Changing an antibody Fv against a Demequina single-stranded DNA-binding protein

A lone phenylalanine is the only aromatic residue in the site studied here, a patch of strands and loops on a single-stranded DNA-binding protein from an unclassified Demequina. Acidic, basic and aliphatic side chains make up much of the rest. All structures and effects described below came from computation, and none was measured by experiment.

Target sequence: MGRIGPGEETESHMAYIATGRVATEPELASADDGVEICTFRLAATRLDRCGNPQTEWFMVRLHGDDAAVARDTIAKGADVVATGTLRPVPGESRMLIDGASVALSG

Starting antibody Fv: VH: EVQLVESGAEVKKPGSSVKVSCKASGGTDDYSATTWVRQAPGQGLEWVGGFNYDFGTANYAQKFQGRVTITADESTSTAYMELTSLTSEDTAVYYCARPSGLRLLGLDPWGQGTLVTVSS VL: DIQLTQSPSSLSASVGDRVTITCQASQDISTYLNWYQQKPGKAPNLLIYDANIRPTGVPSRFRGSGSGTDFTFTISSLQPEDIATYYCQQVATTLWTFGQGTRLEIK

Here is the predicted structure of the unmutated complex.
Amino acid sequence: MGRIGPGEETESHMAYIATGRVATEPELASADDGVEICTFRLAATRLDRCGNPQTEWFMVRLHGDDAAVARDTIAKGADVVATGTLRPVPGESRMLIDGASVALSG
Amino acid sequence: EVQLVESGAEVKKPGSSVKVSCKASGGTDDYSATTWVRQAPGQGLEWVGGFNYDFGTANYAQKFQGRVTITADESTSTAYMELTSLTSEDTAVYYCARPSGLRLLGLDPWGQGTLVTVSS
Amino acid sequence: DIQLTQSPSSLSASVGDRVTITCQASQDISTYLNWYQQKPGKAPNLLIYDANIRPTGVPSRFRGSGSGTDFTFTISSLQPEDIATYYCQQVATTLWTFGQGTRLEIK
């Protein structure tokens, strides 16, 4: 599980950065007040403490204009960097990167 | 679109068992899990339990612990719910449903439901 | 187990009315609450997830709000096809529960 350590960010929010491949087609929804939501699954590869590659799974959720842009520019198979607030999902092994911004990499 | 198709209606005697199947077909699904919800005639929805392929584990509502077994066969994309020691209180429509990972475990889609009638 | 109590248990309303249904959880469940519509003889249908998010294809008259223990589901302008029973569901733990349901009739 990749994350930014507690001493590296402001006390208000934990900014979490994950680099990986979009594993699902981005899906749109609408929140209260009509705010657009875009969600996709991210397969992030990182090294474990022994240096072996491991795949870690995240859900990535974008809001508003970021969501609309991601729907139009991000497809399954894209390599991306996602930055946002890391939240657990009860009953689910995957973590949610919420309020995310996403940039294509590669 | 993923579709869930359940096995046909069953009529059972008290004390027997029933096994309902739920086959997934079509579409692409980002979450490998199946949950089971039942509804007795004129009553509300009641969660029975679910199986999560990613963890290989099942969770059951306390009321059904010891009488229900939920399993899956990944090679045929089919989940099963077996309920034992049936009584007339188990008469219900049994739905399978897929918790959506992208919708934070919202249940979509649902099967068409399997009526299980337990009568002497 | 987390208990969900819906209010009212049933109601009648006219086409065009604003309809409000509440769901109260026995403990804090954050936003991990979903809403379903079930029309007679049919499987339930997901309307709202994560308390207030409406999937694409669900009409905008359906809205959800709330967090913690108190949740609200609203139909802003009731349509004839909205005759159904509505359920809340929590997914905050590995042991899921549904509210008892709210039956909505059109006058």

Antibody residues carry the prefix H: for the heavy chain or L: for the light chain, and residues without a prefix belong to the target. Numbering runs sequentially along each chain and follows no antibody scheme.

In the starting model, CDR-H3 lay across the target's strands, with H:Leu102 against Glu27, Thr39, Phe40 and Met59, and H:Arg103 paired with Glu27. CDR-H1 and CDR-H2 met the loop running from Pro88 to Arg94. On the light chain, CDR-L2 made backbone hydrogen bonds along the stretch from Leu28 to Asp32, and L:Asp50 formed a salt bridge with Arg61. Each step made one change to the baseline, meaning the best design found up to then.

The first step was H:L102S in CDR-H3, which in silico should lower affinity for the target. Serine kept contact with Thr39 and formed a hydrogen bond to Glu27, but it no longer reached Phe40 or Met59. The new bond apparently did not make up for the loss of nonpolar contact, and the starting design remained the baseline.

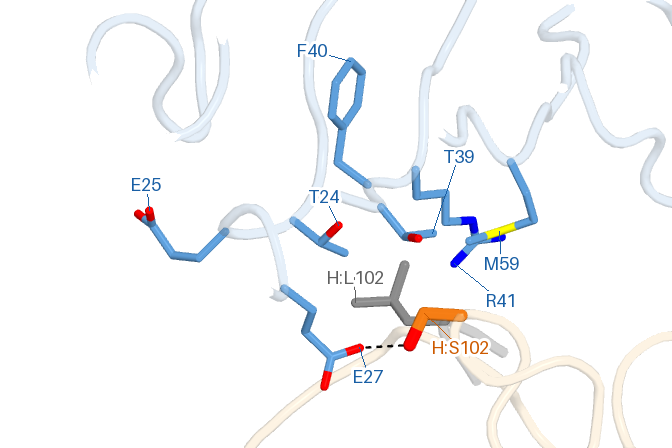
H:L102S near Glu27, Thr39, Phe40 and Met59, with the old side chain in gray, the new one in orange and target residues in blue. These views use one predicted model apiece and draw its polar contacts as dashes; some don't hold up in repeat predictions, and the text doesn't count them.

Under the H:S32T variant, in CDR-H1, interaction with the target was predicted to be favoured. Serine had made no steady contact, whereas threonine formed a hydrogen bond to Arg94. Elsewhere, H:Asp54 gained a hydrogen bond to Ser93 and L:Thr56 a backbone bond to Leu28, while H:Leu102 drew away from Glu27. Threonine retains the hydroxyl and adds a methyl branch, which may have held the polar group in a more useful position. This variant became the baseline.

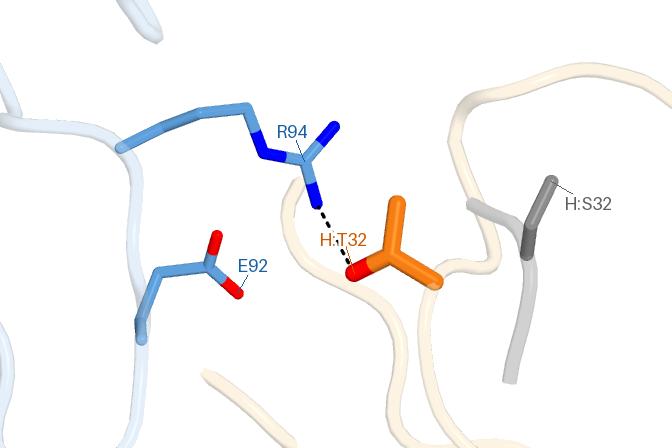
H:S32T with Glu92 and Arg94 of the target.

The H:A33L variant's computed affinity for the target was maintained. Alanine at this neighbouring CDR-H1 position had no lasting contact, and the longer leucine only grazed Gly91, although H:Leu102 regained its contact with Glu27. The added bulk seemed to find little surface to bury, and the change was not kept.

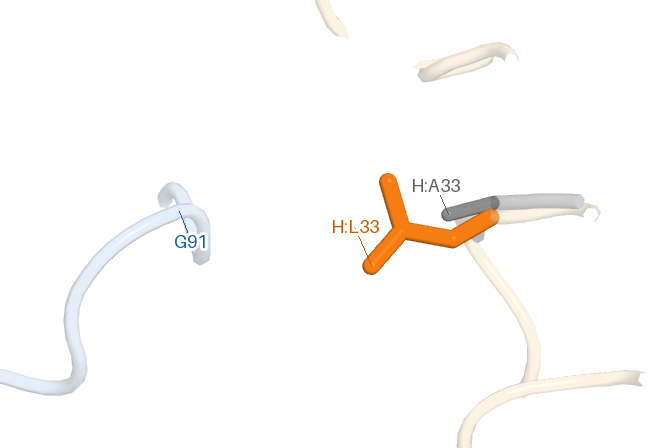
H:A33L with Gly91 of the target.

In silico, H:L105D in CDR-H3 should not alter affinity for the target. Leucine had rested against Val89 and Gly91, and aspartate exchanged those contacts for a salt bridge with Arg94. H:Asp54 also ceased to sit close to the like charge of Glu92, and H:Leu102 touched Glu27. The electrostatic gains may have roughly balanced the lost packing. The baseline stayed as it was.

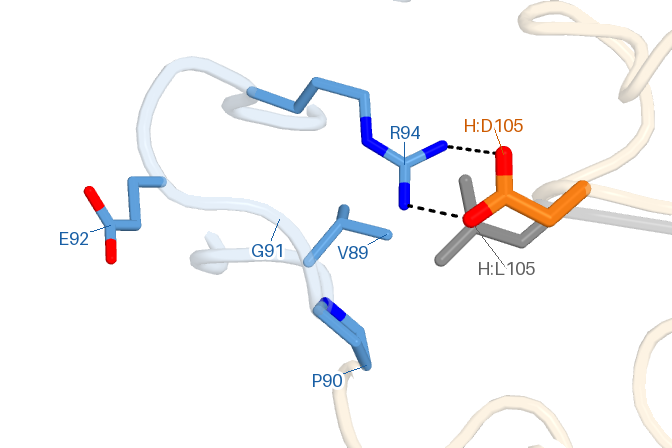
H:L105D beside the target loop, including Val89, Gly91 and Arg94.

With H:L102F, interaction with the target was predicted to be disfavoured. The baseline leucine lay against Thr39 and Phe40. The aromatic ring kept Phe40 and reached Thr24, Glu27 and Met59, but gave up Thr39. H:Asp30 gained salt bridges with Arg41 and Arg94, and L:Arg54 came against Ser30. These broader contacts did not explain the decline, though a rigid, flat ring may suit this surface less well than a branched chain. Leucine was retained.

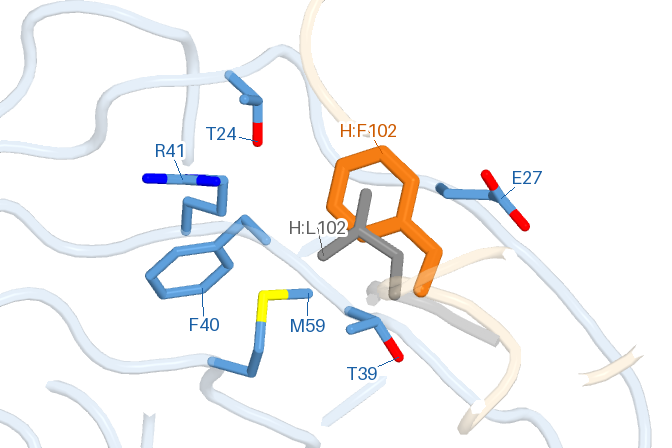
H:L102F among Thr24, Glu27, Thr39, Phe40 and Met59.

The H:L102N variant's predicted affinity for the target decreased. Like serine before it, asparagine formed a hydrogen bond to Glu27 and stayed against Thr39 while losing Phe40. A new hydrogen bond from H:Thr32 to Glu92 did not rescue it. Because asparagine is close to leucine in size, the result suggested that nonpolar character mattered here as well as shape. The change was dropped.

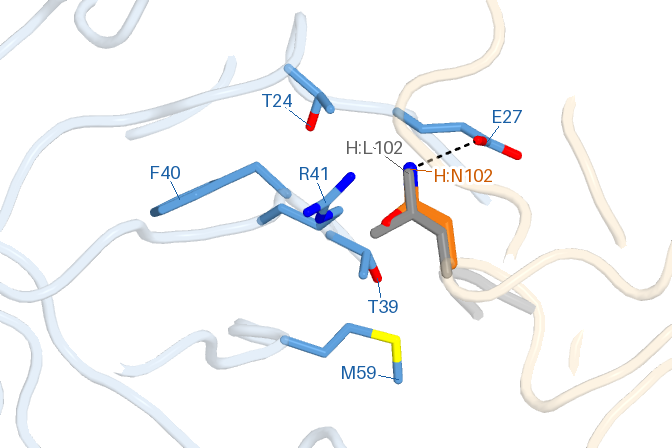
H:L102N with Glu27, Thr39 and Phe40 among the surrounding target residues.

In silico, H:L104D in CDR-H3 should leave affinity for the target about the same. Leucine had contacted Val89 and Leu96, whereas aspartate formed a salt bridge with Arg61. H:Leu102 gained a backbone hydrogen bond to Arg61 and contact with Glu27, H:Leu105 met Glu92, and H:Asp54 was relieved of its closeness to Glu92. Against this, L:Asn52 lost its backbone bond to Asp32. The gains and losses seemed to cancel, so the baseline was unchanged.

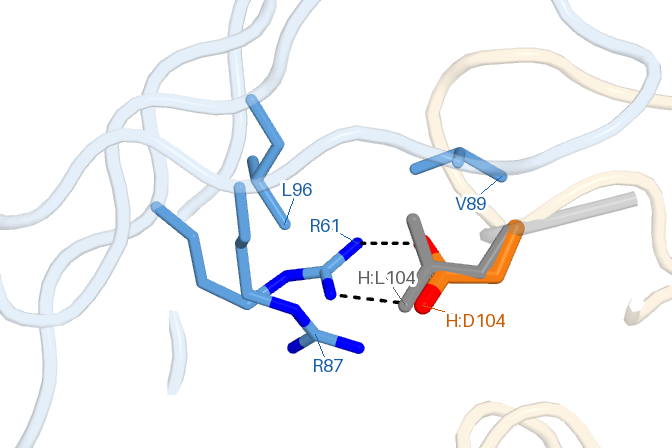
H:L104D with Arg61, Arg87, Val89 and Leu96.

Under the L:Y49M variant, at the framework position just before CDR-L2, interaction with the target was predicted to be strongly disfavoured. Tyrosine had brushed Ala29, Ile37 and Arg61, and methionine kept only the light touch on Ala29. The fall came even though H:Asp30 gained a salt bridge with Arg41 and H:Leu102 reached Thr24 and Glu27. Such faint lost contacts hardly accounted for so large an effect. The ring may have filled space at the interface or supported the neighbouring loops in a way that a flexible chain could not. Tyrosine stayed.

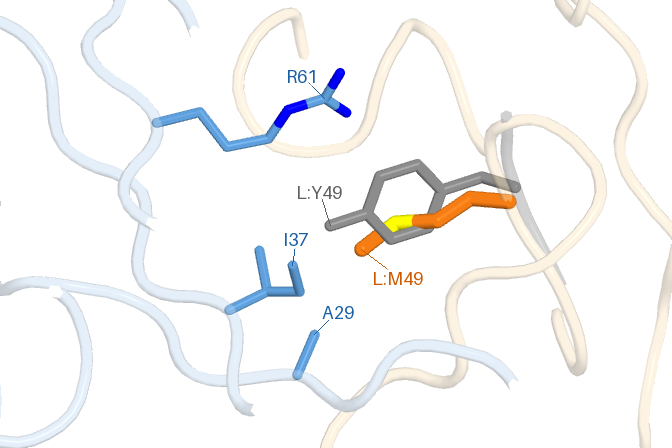
L:Y49M with Ala29, Ile37 and Arg61.

The H:L105M variant's modelled affinity for the target was maintained. Methionine preserved leucine's contact with Gly91 but not with Val89, while H:Leu102 picked up Met59. Together with the earlier aspartate, this suggested that the position tolerated quite different side chains. The change was not carried forward.

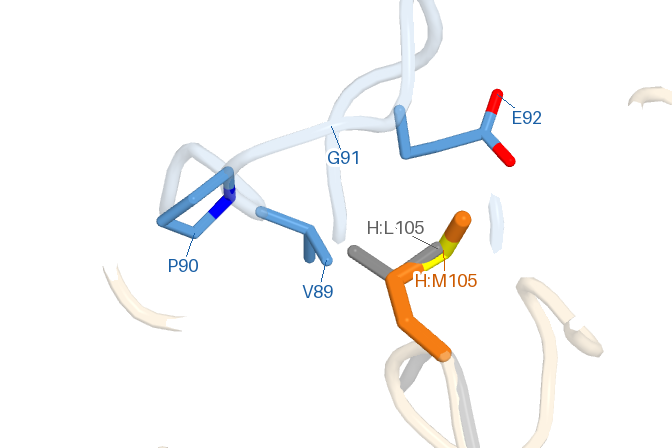
H:L105M beside Val89, Pro90, Gly91 and Glu92.

In silico, H:L104I should raise affinity for the target. Isoleucine stayed against Val89 and lost leucine's contact with Leu96, while H:Leu102 gained contact with Met59. The contacts alone gave no clear reason for the improvement. Isoleucine branches nearer the backbone, which may have steadied CDR-H3 and helped to seat H:Leu102. The change joined H:S32T in the baseline.

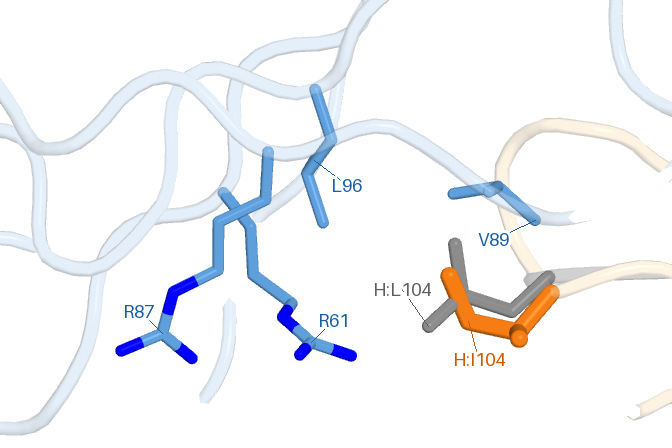
H:L104I with Arg61, Arg87, Val89 and Leu96.

With L:S30D in CDR-L1, interaction with the target was predicted to be unaffected. Neither serine nor aspartate made a steady contact, so the added charge presumably had no partner within reach. The baseline kept its serine.

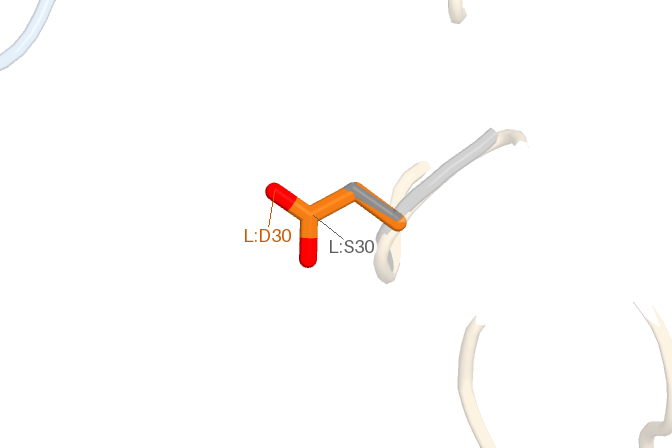
L:S30D, with no target residue close enough to be drawn.

The H:F55R variant's computed affinity for the target held steady. At this CDR-H2 position, arginine lay against Ser93 as phenylalanine had, and formed no salt bridge with the nearby Glu92. H:Asn52 lost its hydrogen bond to the Gly91 backbone and H:Asp54 its close fit against Ser93, at no evident overall cost. The change was not adopted.

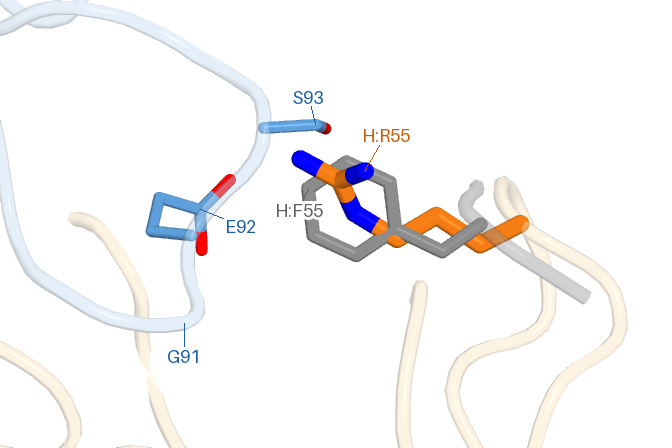
H:F55R with Gly91, Glu92 and Ser93.

In silico, H:F55K should make little difference to affinity for the target. Lysine also took over the contact with Ser93, while H:Asp30 eased away from Arg41 and H:Asp54 from Ser93. The hydrocarbon stem of either basic residue could probably stand in for the ring, with the charge adding little. Phenylalanine remained in the baseline.

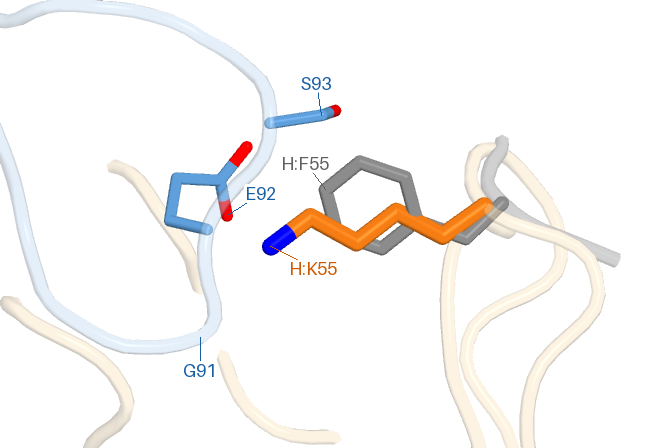
H:F55K with Gly91, Glu92 and Ser93.

Under the H:L102D variant, interaction with the target was predicted to be strongly disfavoured. In the current baseline, leucine touched Glu27, Thr39, Phe40, Arg41 and Met59. Aspartate kept Thr39 and formed a salt bridge with Arg41, but it lost Phe40 and Met59 and placed its negative charge close to Glu27. That repulsion, added to the cost of partly burying a charge, would explain why it fared worse than the neutral replacements. It was discarded.

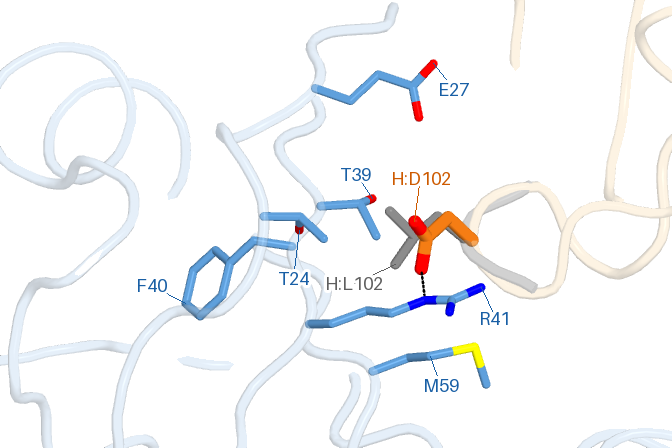
H:L102D among Glu27, Thr39, Phe40, Arg41 and Met59.

The H:P99A variant's predicted affinity for the target increased. Neither residue at this position near the base of CDR-H3 had steady contact with the target, so the effect was probably indirect. H:Thr32 gained a hydrogen bond to Arg41, H:Asp54 gained one to the Ser93 backbone, and H:Phe55 met Gly91. In exchange, H:Leu105 left Val89, L:Ile53 loosened from Arg61, and L:Tyr32 lost its bond to the Pro88 backbone. Removing the proline ring may have freed the heavy-chain loops to settle differently. The change was added to the baseline.

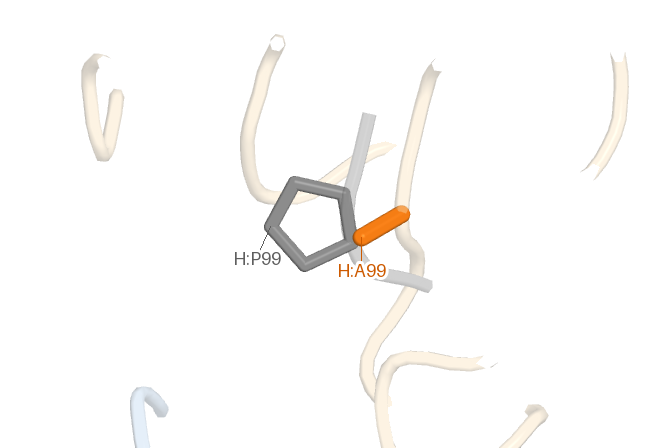
H:P99A, with no target residue near enough to be shown.

In silico, L:I53N in CDR-L2 should lower affinity for the target. Isoleucine had lightly touched Ala29, Ser30, Ala31, Ile37 and Arg61, and asparagine kept all but Ala29. L:Tyr49 moved against Ala29 and H:Leu102 against Glu27, while H:Leu105 lost Pro90. The amide found no hydrogen-bond partner on the target and was probably a poorer match for this partly nonpolar patch. Isoleucine was retained.

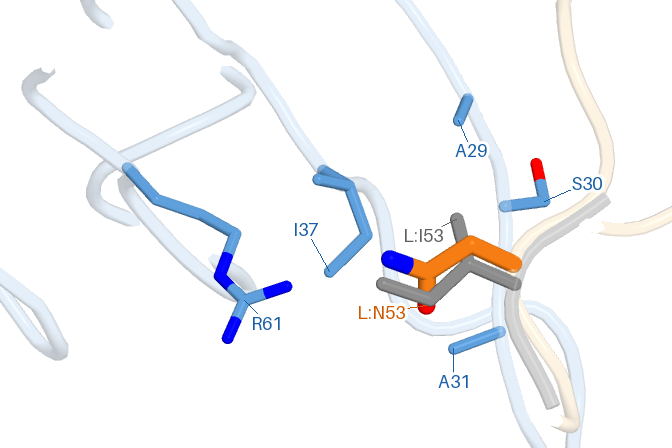
L:I53N with Ala29, Ser30, Ala31, Ile37 and Arg61.

With H:F55L, interaction with the target was predicted to be unaffected. Phenylalanine now lay along Gly91, Glu92 and Ser93, and leucine kept Gly91 and Ser93. As with arginine and lysine, the ring appeared to be dispensable, but replacing it brought no benefit and the baseline stood.

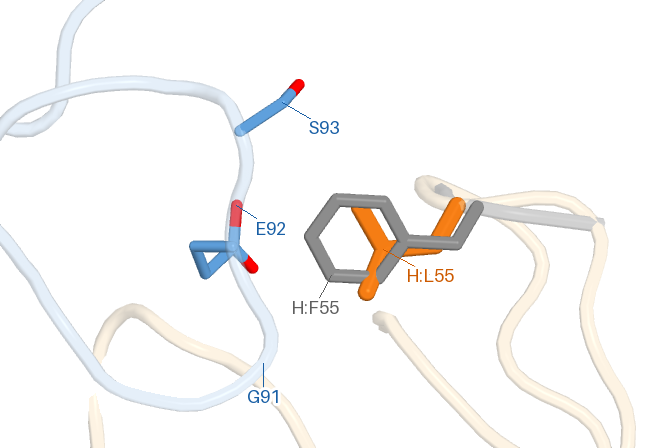
H:F55L with Gly91, Glu92 and Ser93.

The best design overall carried H:S32T, H:P99A and H:L104I. Its predicted affinity was far better than that of the starting Fv, and its interface was modelled with confidence.

Final antibody Fv: VH: EVQLVESGAEVKKPGSSVKVSCKASGGTDDYTATTWVRQAPGQGLEWVGGFNYDFGTANYAQKFQGRVTITADESTSTAYMELTSLTSEDTAVYYCARASGLRILGLDPWGQGTLVTVSS VL: DIQLTQSPSSLSASVGDRVTITCQASQDISTYLNWYQQKPGKAPNLLIYDANIRPTGVPSRFRGSGSGTDFTFTISSLQPEDIATYYCQQVATTLWTFGQGTRLEIK

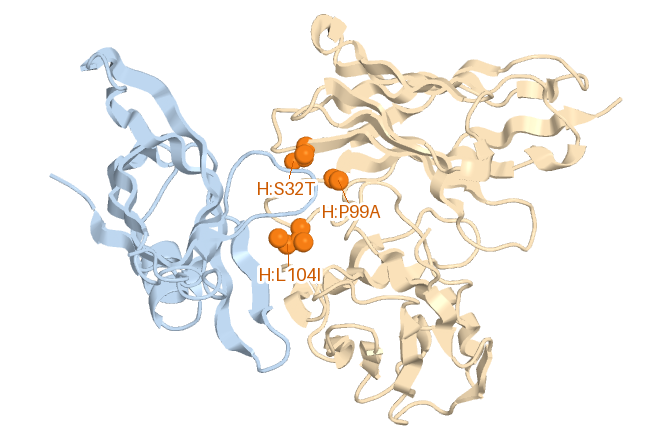
The whole final complex, with the target in pale blue, the antibody in pale orange and the side chains that differ from the start as orange spheres.

On the target's strands, the predictions favoured a medium-sized aliphatic side chain over Thr39, Phe40 and Met59. Leucine at H:102 outperformed the small, polar, aromatic and acidic residues tried there. Next to it, isoleucine was preferred at H:104 against Val89, and alanine was preferred to proline at H:99. The patch around Ala29, Ile37 and Arg61 favoured keeping aromatic L:Tyr49 and nonpolar L:Ile53, however light their contacts looked.

Around these positions, the final model relied on polar partners. Threonine, favoured over serine at H:32, formed hydrogen bonds to Arg41 and Glu92. Salt bridges joined H:Asp30 to Arg41, H:Asp54 to Arg94, H:Arg103 to Glu27 and L:Asp50 to Arg61, and CDR-L2 bonded to the backbone of Leu28 and Ser30. The antibody residues making these bridges and backbone bonds were never varied, so their individual worth remained untested. Positions H:33, H:55, H:105 and L:30 accepted the replacements tried without gaining from them.

Above all, the predictions argued against placing an acid at H:102, beside Glu27, and against removing the ring of L:Tyr49. They also gave no reason to trade nonpolar contact for a new hydrogen bond or salt bridge, since on this target that exchange at best broke even.